# Side-chain requirements of a minibinder against a bacterial toxin

The target is a bacterial toxin with the sequence: MKQFKWDSTKNAWLKKNRGISFEDILLDIQNGKLLDKVETSNPEKYPGQKIFIVDHDGYCVLVPHIEIDAMIFLKTLFPSRVATKIYKSMLTTASVKKGGKGDR

The starting minibinder has the sequence: QNFDYNFKSVKDEEEFQEKFENDLERKMKIVKKLVGEDEDVEIEGNQENLDLAFKIGDLYEKKDPKDEKIIKKLLKKLKKLLKKLKKKNQ

In silico complex, binder last:
Amino acid sequence: MKQFKWDSTKNAWLKKNRGISFEDILLDIQNGKLLDKVETSNPEKYPGQKIFIVDHDGYCVLVPHIEIDAMIFLKTLFPSRVATKIYKSMLTTASVKKGGKGDR
Amino acid sequence: QNFDYNFKSVKDEEEFQEKFENDLERKMKIVKKLVGEDEDVEIEGNQENLDLAFKIGDLYEKKDPKDEKIIKKLLKKLKKLLKKLKKKNQ
């Protein structure tokens, strides 16, 4: 079982500025919402980096990470309209799953 | 001292996101054309189908003549998988 880690200052910034935390991502993965793991673009600049594609509330979140032995270091996360479009058929009906409050 | 993993700045993250997203879109556009169904095709199903599509896109963009047979083989496989999903969804 791999151990997830992250920078706590970055995580606090993500909560405040993007409304999603690494804890949210861990919960999504535990609930079977990891849709894909893809290779990074520009691997010379980001060696060893891969990207999780995560279904968060019916919207895709991209999660760049590094895997080292038994550790997965989560670097950042960003919601992605592009990935949401590409992975559309794998997304469940988010409005039903999360209750859809406030997003109508 | 082996935590040199962070992005340098929010700007660096945004540049990465833009390039990564553009690469994904471009690969999918190529593959949709190659399977012969332009705007009406979704690469449906599961992780395996999308991974196959991205692999085809990567190989196609390299434009290495040695990969032409492999690309054709992978395209045939993807077309079969997409046909199966269409029947299953009916």

All structures and effects reported here come from a model's prediction and assessment of the interface, not from measurement.

## Helix 1 and the binder's outer positions

What is modeled first is L85Q, and it appears to leave binding unaffected. Binder position 85 lies in helix 4, where neither leucine nor glutamine keeps any contact with the toxin. Although binder F20 gains a contact with target S41, the starting sequence remains the working design.

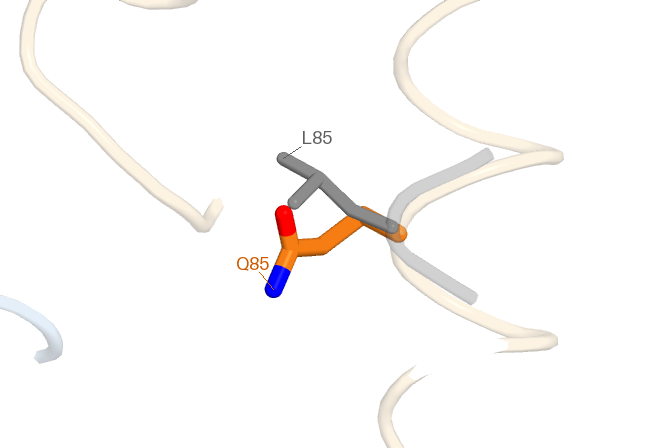
L85Q, with no target residue near enough to draw; close-ups show the old side chain in gray, the new one in orange and target residues in blue. These views use one predicted model apiece and draw its polar contacts as dashes; the text follows the consensus of the predictions, so the two can differ.

Incorporating E21Y is predicted to reduce affinity sharply. In helix 1, binder E21 hydrogen bonds to target S80 and rests against V82, whereas the tyrosine candidate cannot be placed reliably on the toxin. A bulky ring may be a poor substitute for a carboxylate at this polar site, and the swap is dropped.

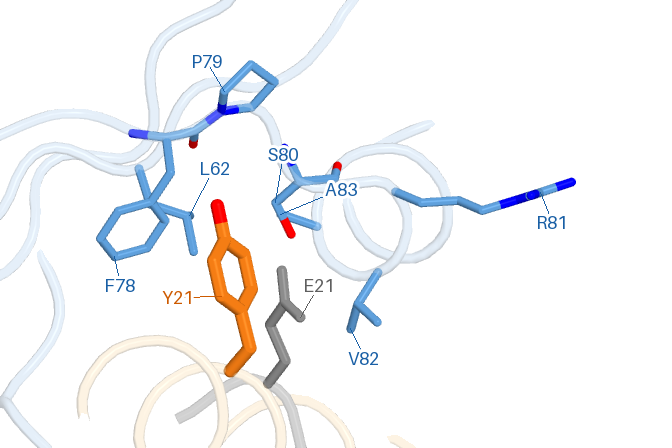
E21Y laid onto the earlier design's pose, near target S80, R81 and V82.

For N22D, predicted binding holds steady against the working design. Although it follows E21 in helix 1, this binder position has no lasting target contact as either amide or acid, which may explain why the added charge is tolerated. The swap is not retained.

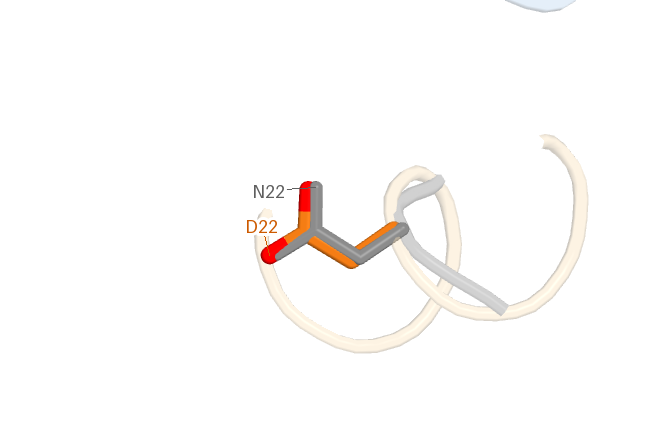
N22D, with no target residue close enough to be shown.

With F16D+M28Q+F54I, predicted binding weakens greatly. In helix 1, binder F16 lies against target Y46, I51 and F78, and binder M28 against target I86; F54 of helix 3 only grazes the toxin. The candidate has no dependable pose and is discarded. Placing a charge in the hydrophobic site of F16 is a plausible cause, but the effects of the swaps cannot be separated.

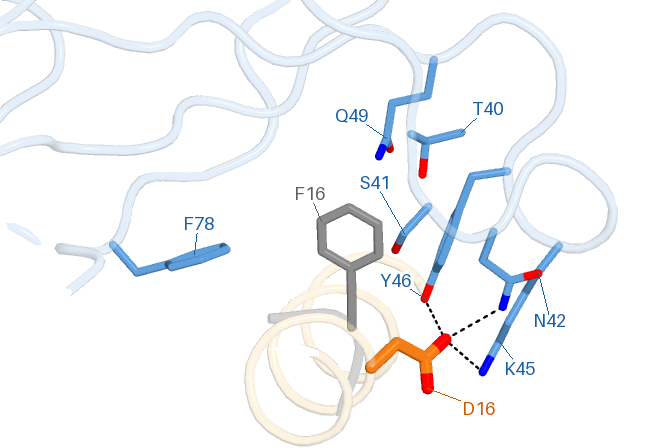
F16D among target residues including K45, Y46 and F78.

## Helices 2 and 3 and the neighboring hydrophobic surface

The next candidate modeled is D23S+V41E+N46S, and it appears to enhance binding. Before and after, binder position 23 in helix 1 only brushes target S41, loop position 46 only brushes target M90, and position 41 in helix 2 has no stable partner. Binder E42 newly meets target K85, but the contacts do not clearly explain the gain. All three swaps enter the working design.

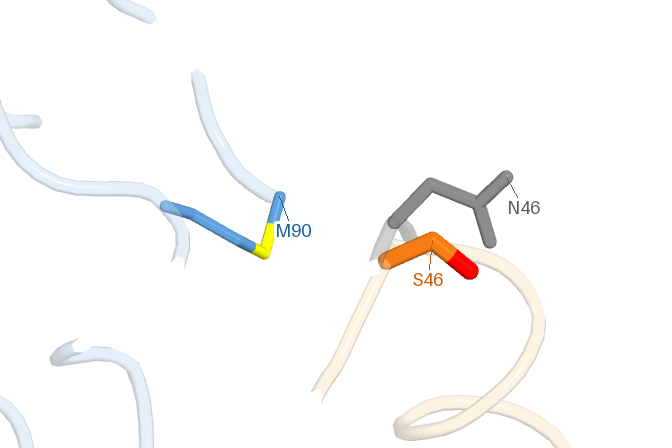
N46S beside target M90.

Incorporating Q47M+D51N is expected to reduce affinity. In helix 3, binder Q47 hydrogen bonds to target D36, while methionine lies against target L35 and M90 instead. Asparagine at binder position 51 removes a negative charge close to D36 and makes only faint contact with it. The lost hydrogen bond may outweigh any relief of repulsion, and the pair is set aside.

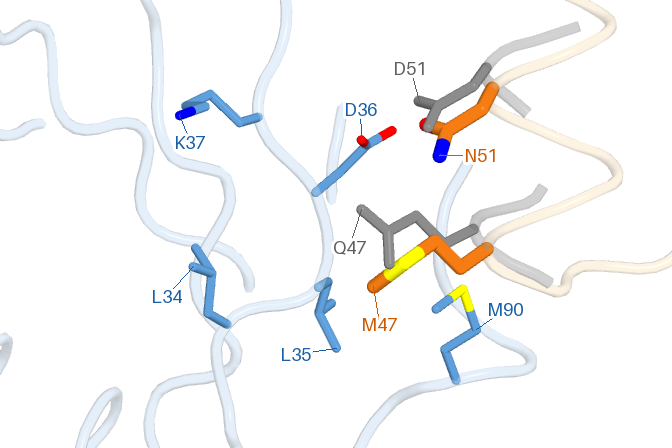
Q47M+D51N near target L35, D36 and M90.

For F20L+L50E, predicted binding deteriorates severely relative to the working design. Binder F20 in helix 1 covers target V38, I51 and L62, and binder L50 in helix 3 meets target I86 and Y87. No reliable pose emerges once the first is shrunk and the second charged. Either change could disrupt hydrophobic packing, and neither is kept.

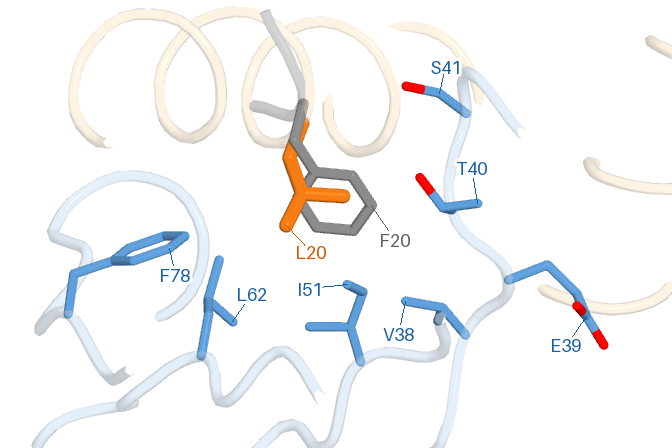
F20L among target residues including V38, I51 and L62.

With F20M+Q47H, modeled binding weakens. Methionine keeps target I51 but exchanges V38 and L62 for the more polar T40 and S41. Histidine touches target D36 and M90 without the hydrogen bond that glutamine makes. Binder L24 and E42 also lose their contacts with target I86 and K85, respectively. Either swap may contribute, and the working design is unchanged.

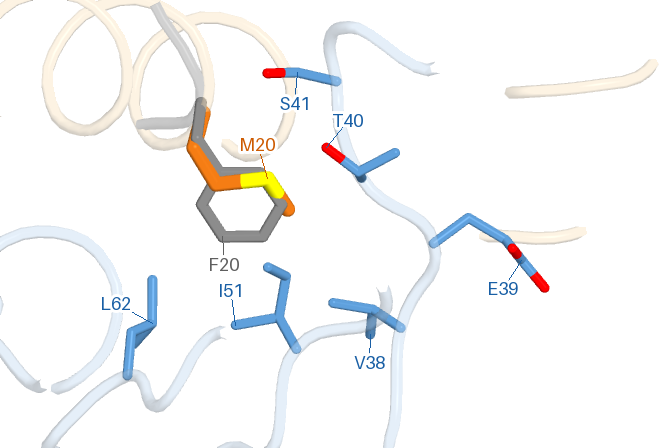
F20M with target V38, T40, S41, I51 and L62 nearby.

What is modeled in this case is E44M, and it appears to strengthen binding. The glutamate in binder helix 2 scarcely reaches target S89, whereas methionine settles against target I86 and forms a backbone hydrogen bond to S89. A flexible nonpolar chain probably suits this patch of target helix better than a carboxylate does.

The surroundings adjust as well. Binder Q47 and L50 both gain contact with target M90, and Q47 hydrogen bonds to the backbone of target L35. In exchange, binder M28, E42 and G45 release target I86, K85 and S89, respectively. E44M joins the working design.

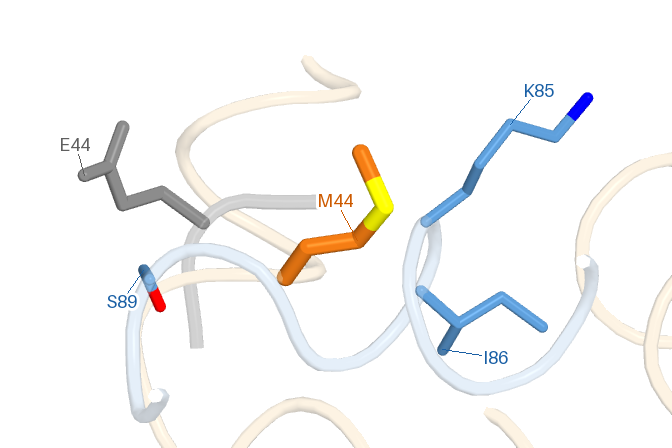
E44M beside target K85, I86 and S89.

Incorporating Q47S is predicted to lower affinity. Serine still touches target D36 and M90 but lacks glutamine's hydrogen bonds to D36 and the L35 backbone, presumably because it is too short. Binder L50 also loses target M90. New contacts from binder Y5 to target K75 and from binder M28 to target I86 apparently do not compensate, so glutamine stays.

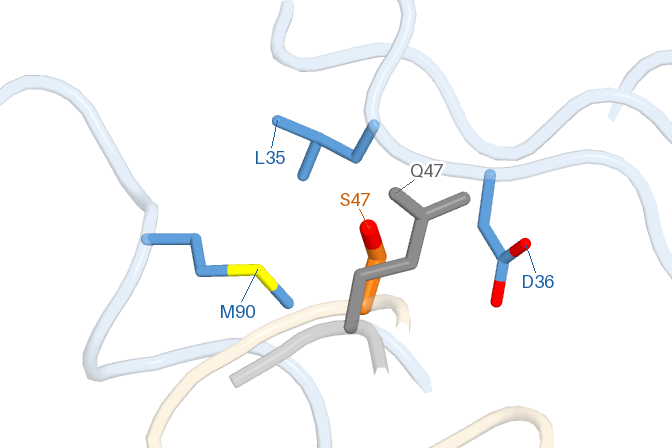
Q47S beside target L35, D36 and M90.

For Q47S+L82I, computed binding stays about level with the working design. Serine again lacks the hydrogen bonds and now touches only target D36, while binder F54 gains contact with target V38. Binder position 82, in helix 4, has no regular partner as either residue. The contacts leave it unclear why the pair fares better than Q47S alone, but losing those hydrogen bonds evidently need not be costly. Neither swap is adopted.

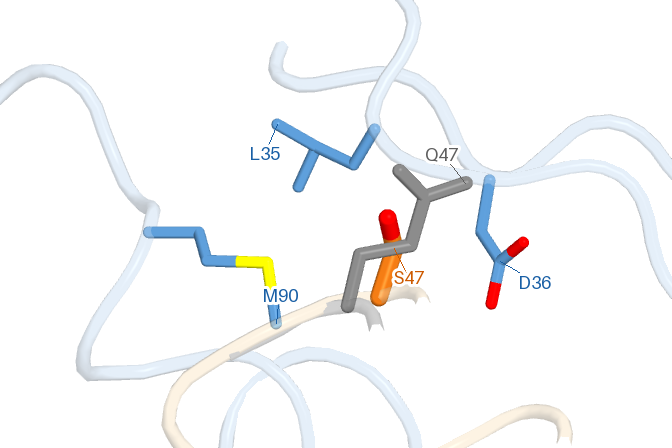
Q47S in the paired candidate, with target L35, D36 and M90.

## Along helix 1 and away from the contact surface

With V10M+E13T+Q17V, all in helix 1, predicted binding weakens greatly. In the working design, binder V10 touches target W13, and binder E13 forms salt bridges to target K10 and R18 and a hydrogen bond to T76. Binder Q17 lies on target F78 and hydrogen bonds to the P79 backbone.

In the candidate the pose shifts: methionine meets target T76, threonine meets P64 and K75, and valine meets L62, P64 and F78. Binder E15 gains a salt bridge to target K45, but binder loop residues N6 and F7 lose contacts. The original polar pairs may hold the helix in register, and the candidate is rejected.

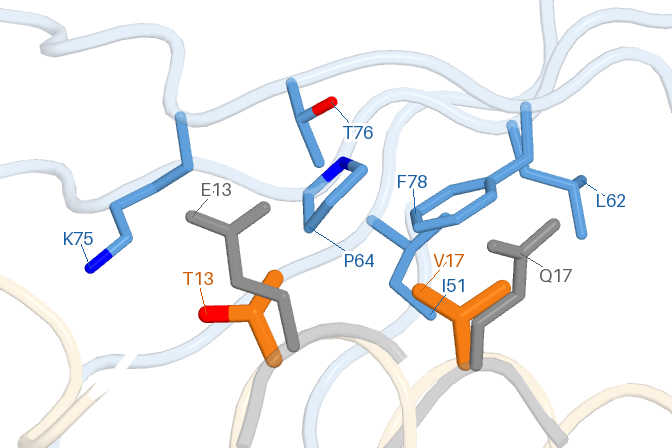
E13T+Q17V with the old binder laid onto the new pose, near target L62, P64, K75 and F78.

Modeled next is D12E+F20L+L50A, which appears to impair binding severely. Glutamate at binder position 12 preserves the salt bridge to target K45 and the hydrogen bond to Y46. Leucine at position 20, however, loses target V38, and alanine at position 50 gives up close packing with target I86, Y87 and M90. Binder L24 and Q47 also lose contacts. Reduced hydrophobic coverage seems the likeliest cause, though no swap is isolated, and none is kept.

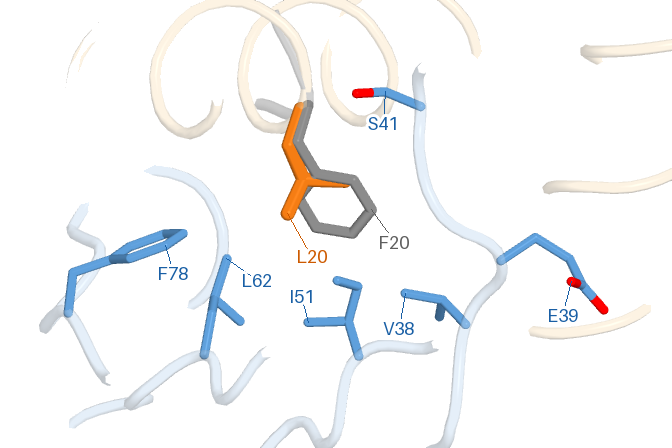
F20L with target V38, S41, I51 and L62 among the surrounding residues.

Incorporating F16M+E21D+L85K is expected to reduce affinity steeply. Methionine removes the binder ring that sits among target Y46, I51, P64 and F78, while aspartate keeps the charge but shortens the reach toward target S80. Binder position 85 has no regular contact to lose. Suspicion therefore falls on the helix 1 swaps, although the candidate yields no trustworthy pose to inspect. It is dropped.

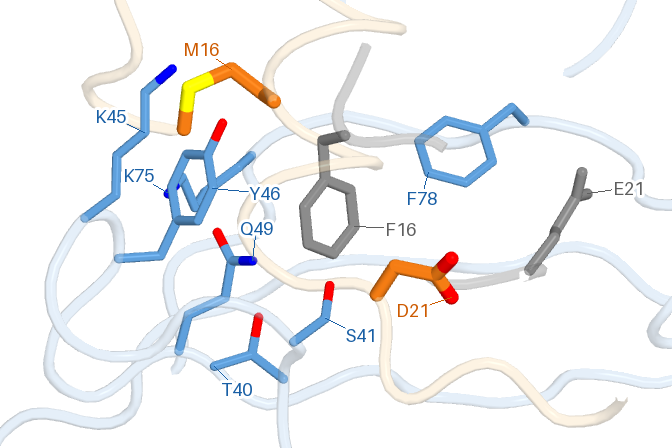
F16M+E21D laid onto the earlier design's pose, near target K45, Y46 and F78.

For D40E+L85Q, predicted binding improves over the working design. Neither binder position, in helices 2 and 4 respectively, has a stable target contact before or after. Binder E13 gains packing against target F78, but how the swaps would cause this is unclear. L85Q alone is neutral in the starting sequence, which points tentatively to D40E or the combination. Both are carried forward.

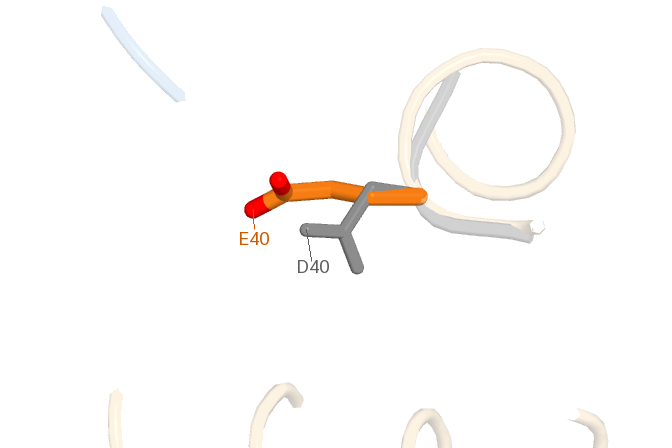
D40E, with no target residue near enough to appear.

With E21K, modeled binding weakens drastically. The swap reverses the charge of the binder residue that hydrogen bonds to target S80 and touches V82, and no dependable pose remains. Because uncharged tyrosine also fares badly here, as does the candidate containing aspartate, the site probably favors glutamate's particular combination of reach and hydrogen bonding. E21 stays.

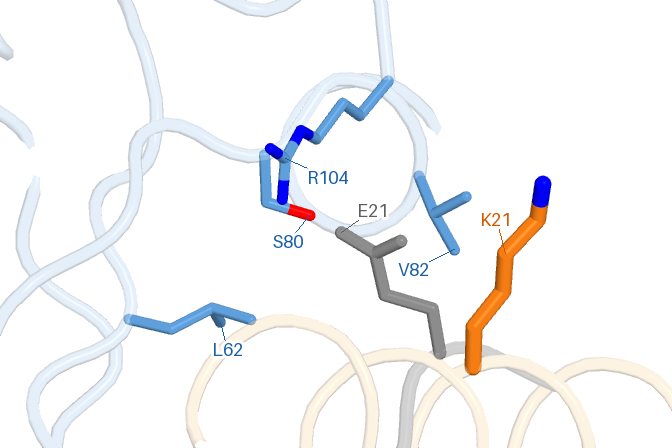
E21K laid onto the earlier design's pose, with target L62, S80, V82 and R104.

The candidate modeled here is D12S+F16E, and it appears to impair binding greatly. Serine cannot reproduce the salt bridge from binder D12 to target K45, and glutamate brings a charge to the position lined by target Y46, I51, P64 and F78. The binder can no longer be placed with confidence. This is consistent with a need for a ring at position 16, although F16 is never changed alone. The pair is discarded.

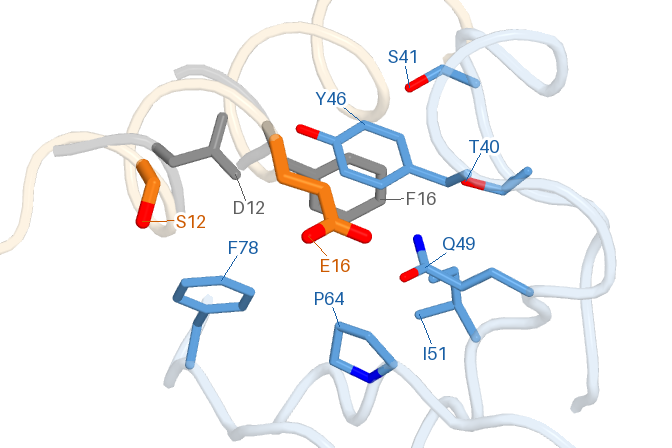
D12S+F16E laid onto the earlier design's pose, near target Y46, I51, P64 and F78.

Incorporating E13L+Q17M is predicted to cut affinity sharply. These nonpolar side chains cannot supply the salt bridges from binder E13 to target K10 and R18, its hydrogen bond to T76, or the bond from binder Q17 to the target P79 backbone. No reliable pose is found, suggesting that hydrophobic bulk is no substitute for this polar network. The working design stands.

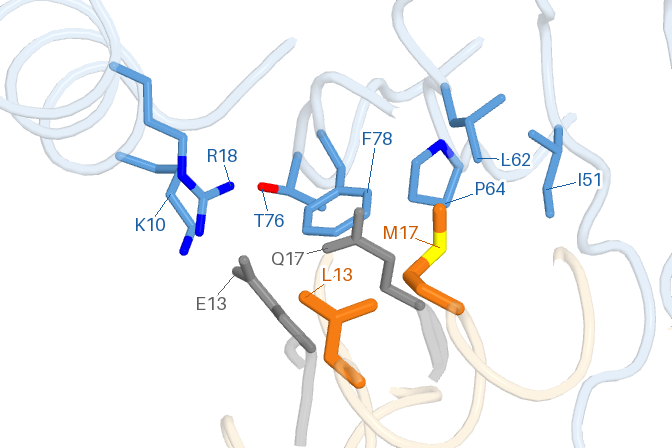
E13L+Q17M among target residues including K10, R18, T76 and F78.

## The interface as a whole

The best design overall carries D23S+D40E+V41E+E44M+N46S+L85Q. It is predicted to bind far better than the starting design, and its interface is modeled with confidence.

Its sequence is: QNFDYNFKSVKDEEEFQEKFENSLERKMKIVKKLVGEDEEEEIMGSQENLDLAFKIGDLYEKKDPKDEKIIKKLLKKLKKLLKKQKKKNQ

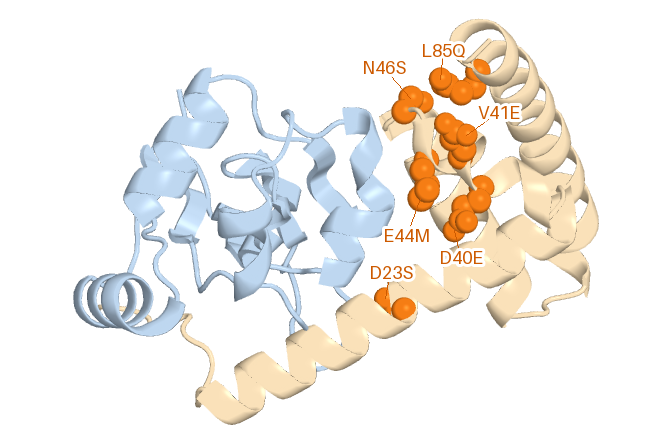
The whole final complex, with the target in pale blue, the binder in pale orange and the side chains that differ from the start as orange spheres.

The predictions favor a binder whose helix 1 presents aromatic rings flanked by polar anchors. Binder F16 and F20 cover the target surface formed by V38, Y46, I51, L62, P64 and F78. Around them, the favored residues are an acid at position 12 for target K45, glutamate at 13 for target K10 and R18, glutamine at 17 for the target P79 backbone, and glutamate at 21 for target S80. Of these preferences, only that at position 21 rests on single swaps.

Against the target helix bearing I86, Y87 and M90, the predictions favor sizeable nonpolar side chains: leucine at binder position 50 and methionine at 44, the one gain traced to a single swap. Glutamine is preferred at position 47, beside target D36, though serine is tolerated in one combination. Peripheral swaps can also help, for reasons the contacts leave unexplained. On this computed evidence, the changes to avoid are charged or smaller residues at binder positions 16, 20 and 50, nonpolar replacements for the pair at 13 and 17, and a bulky ring or positive charge at 21.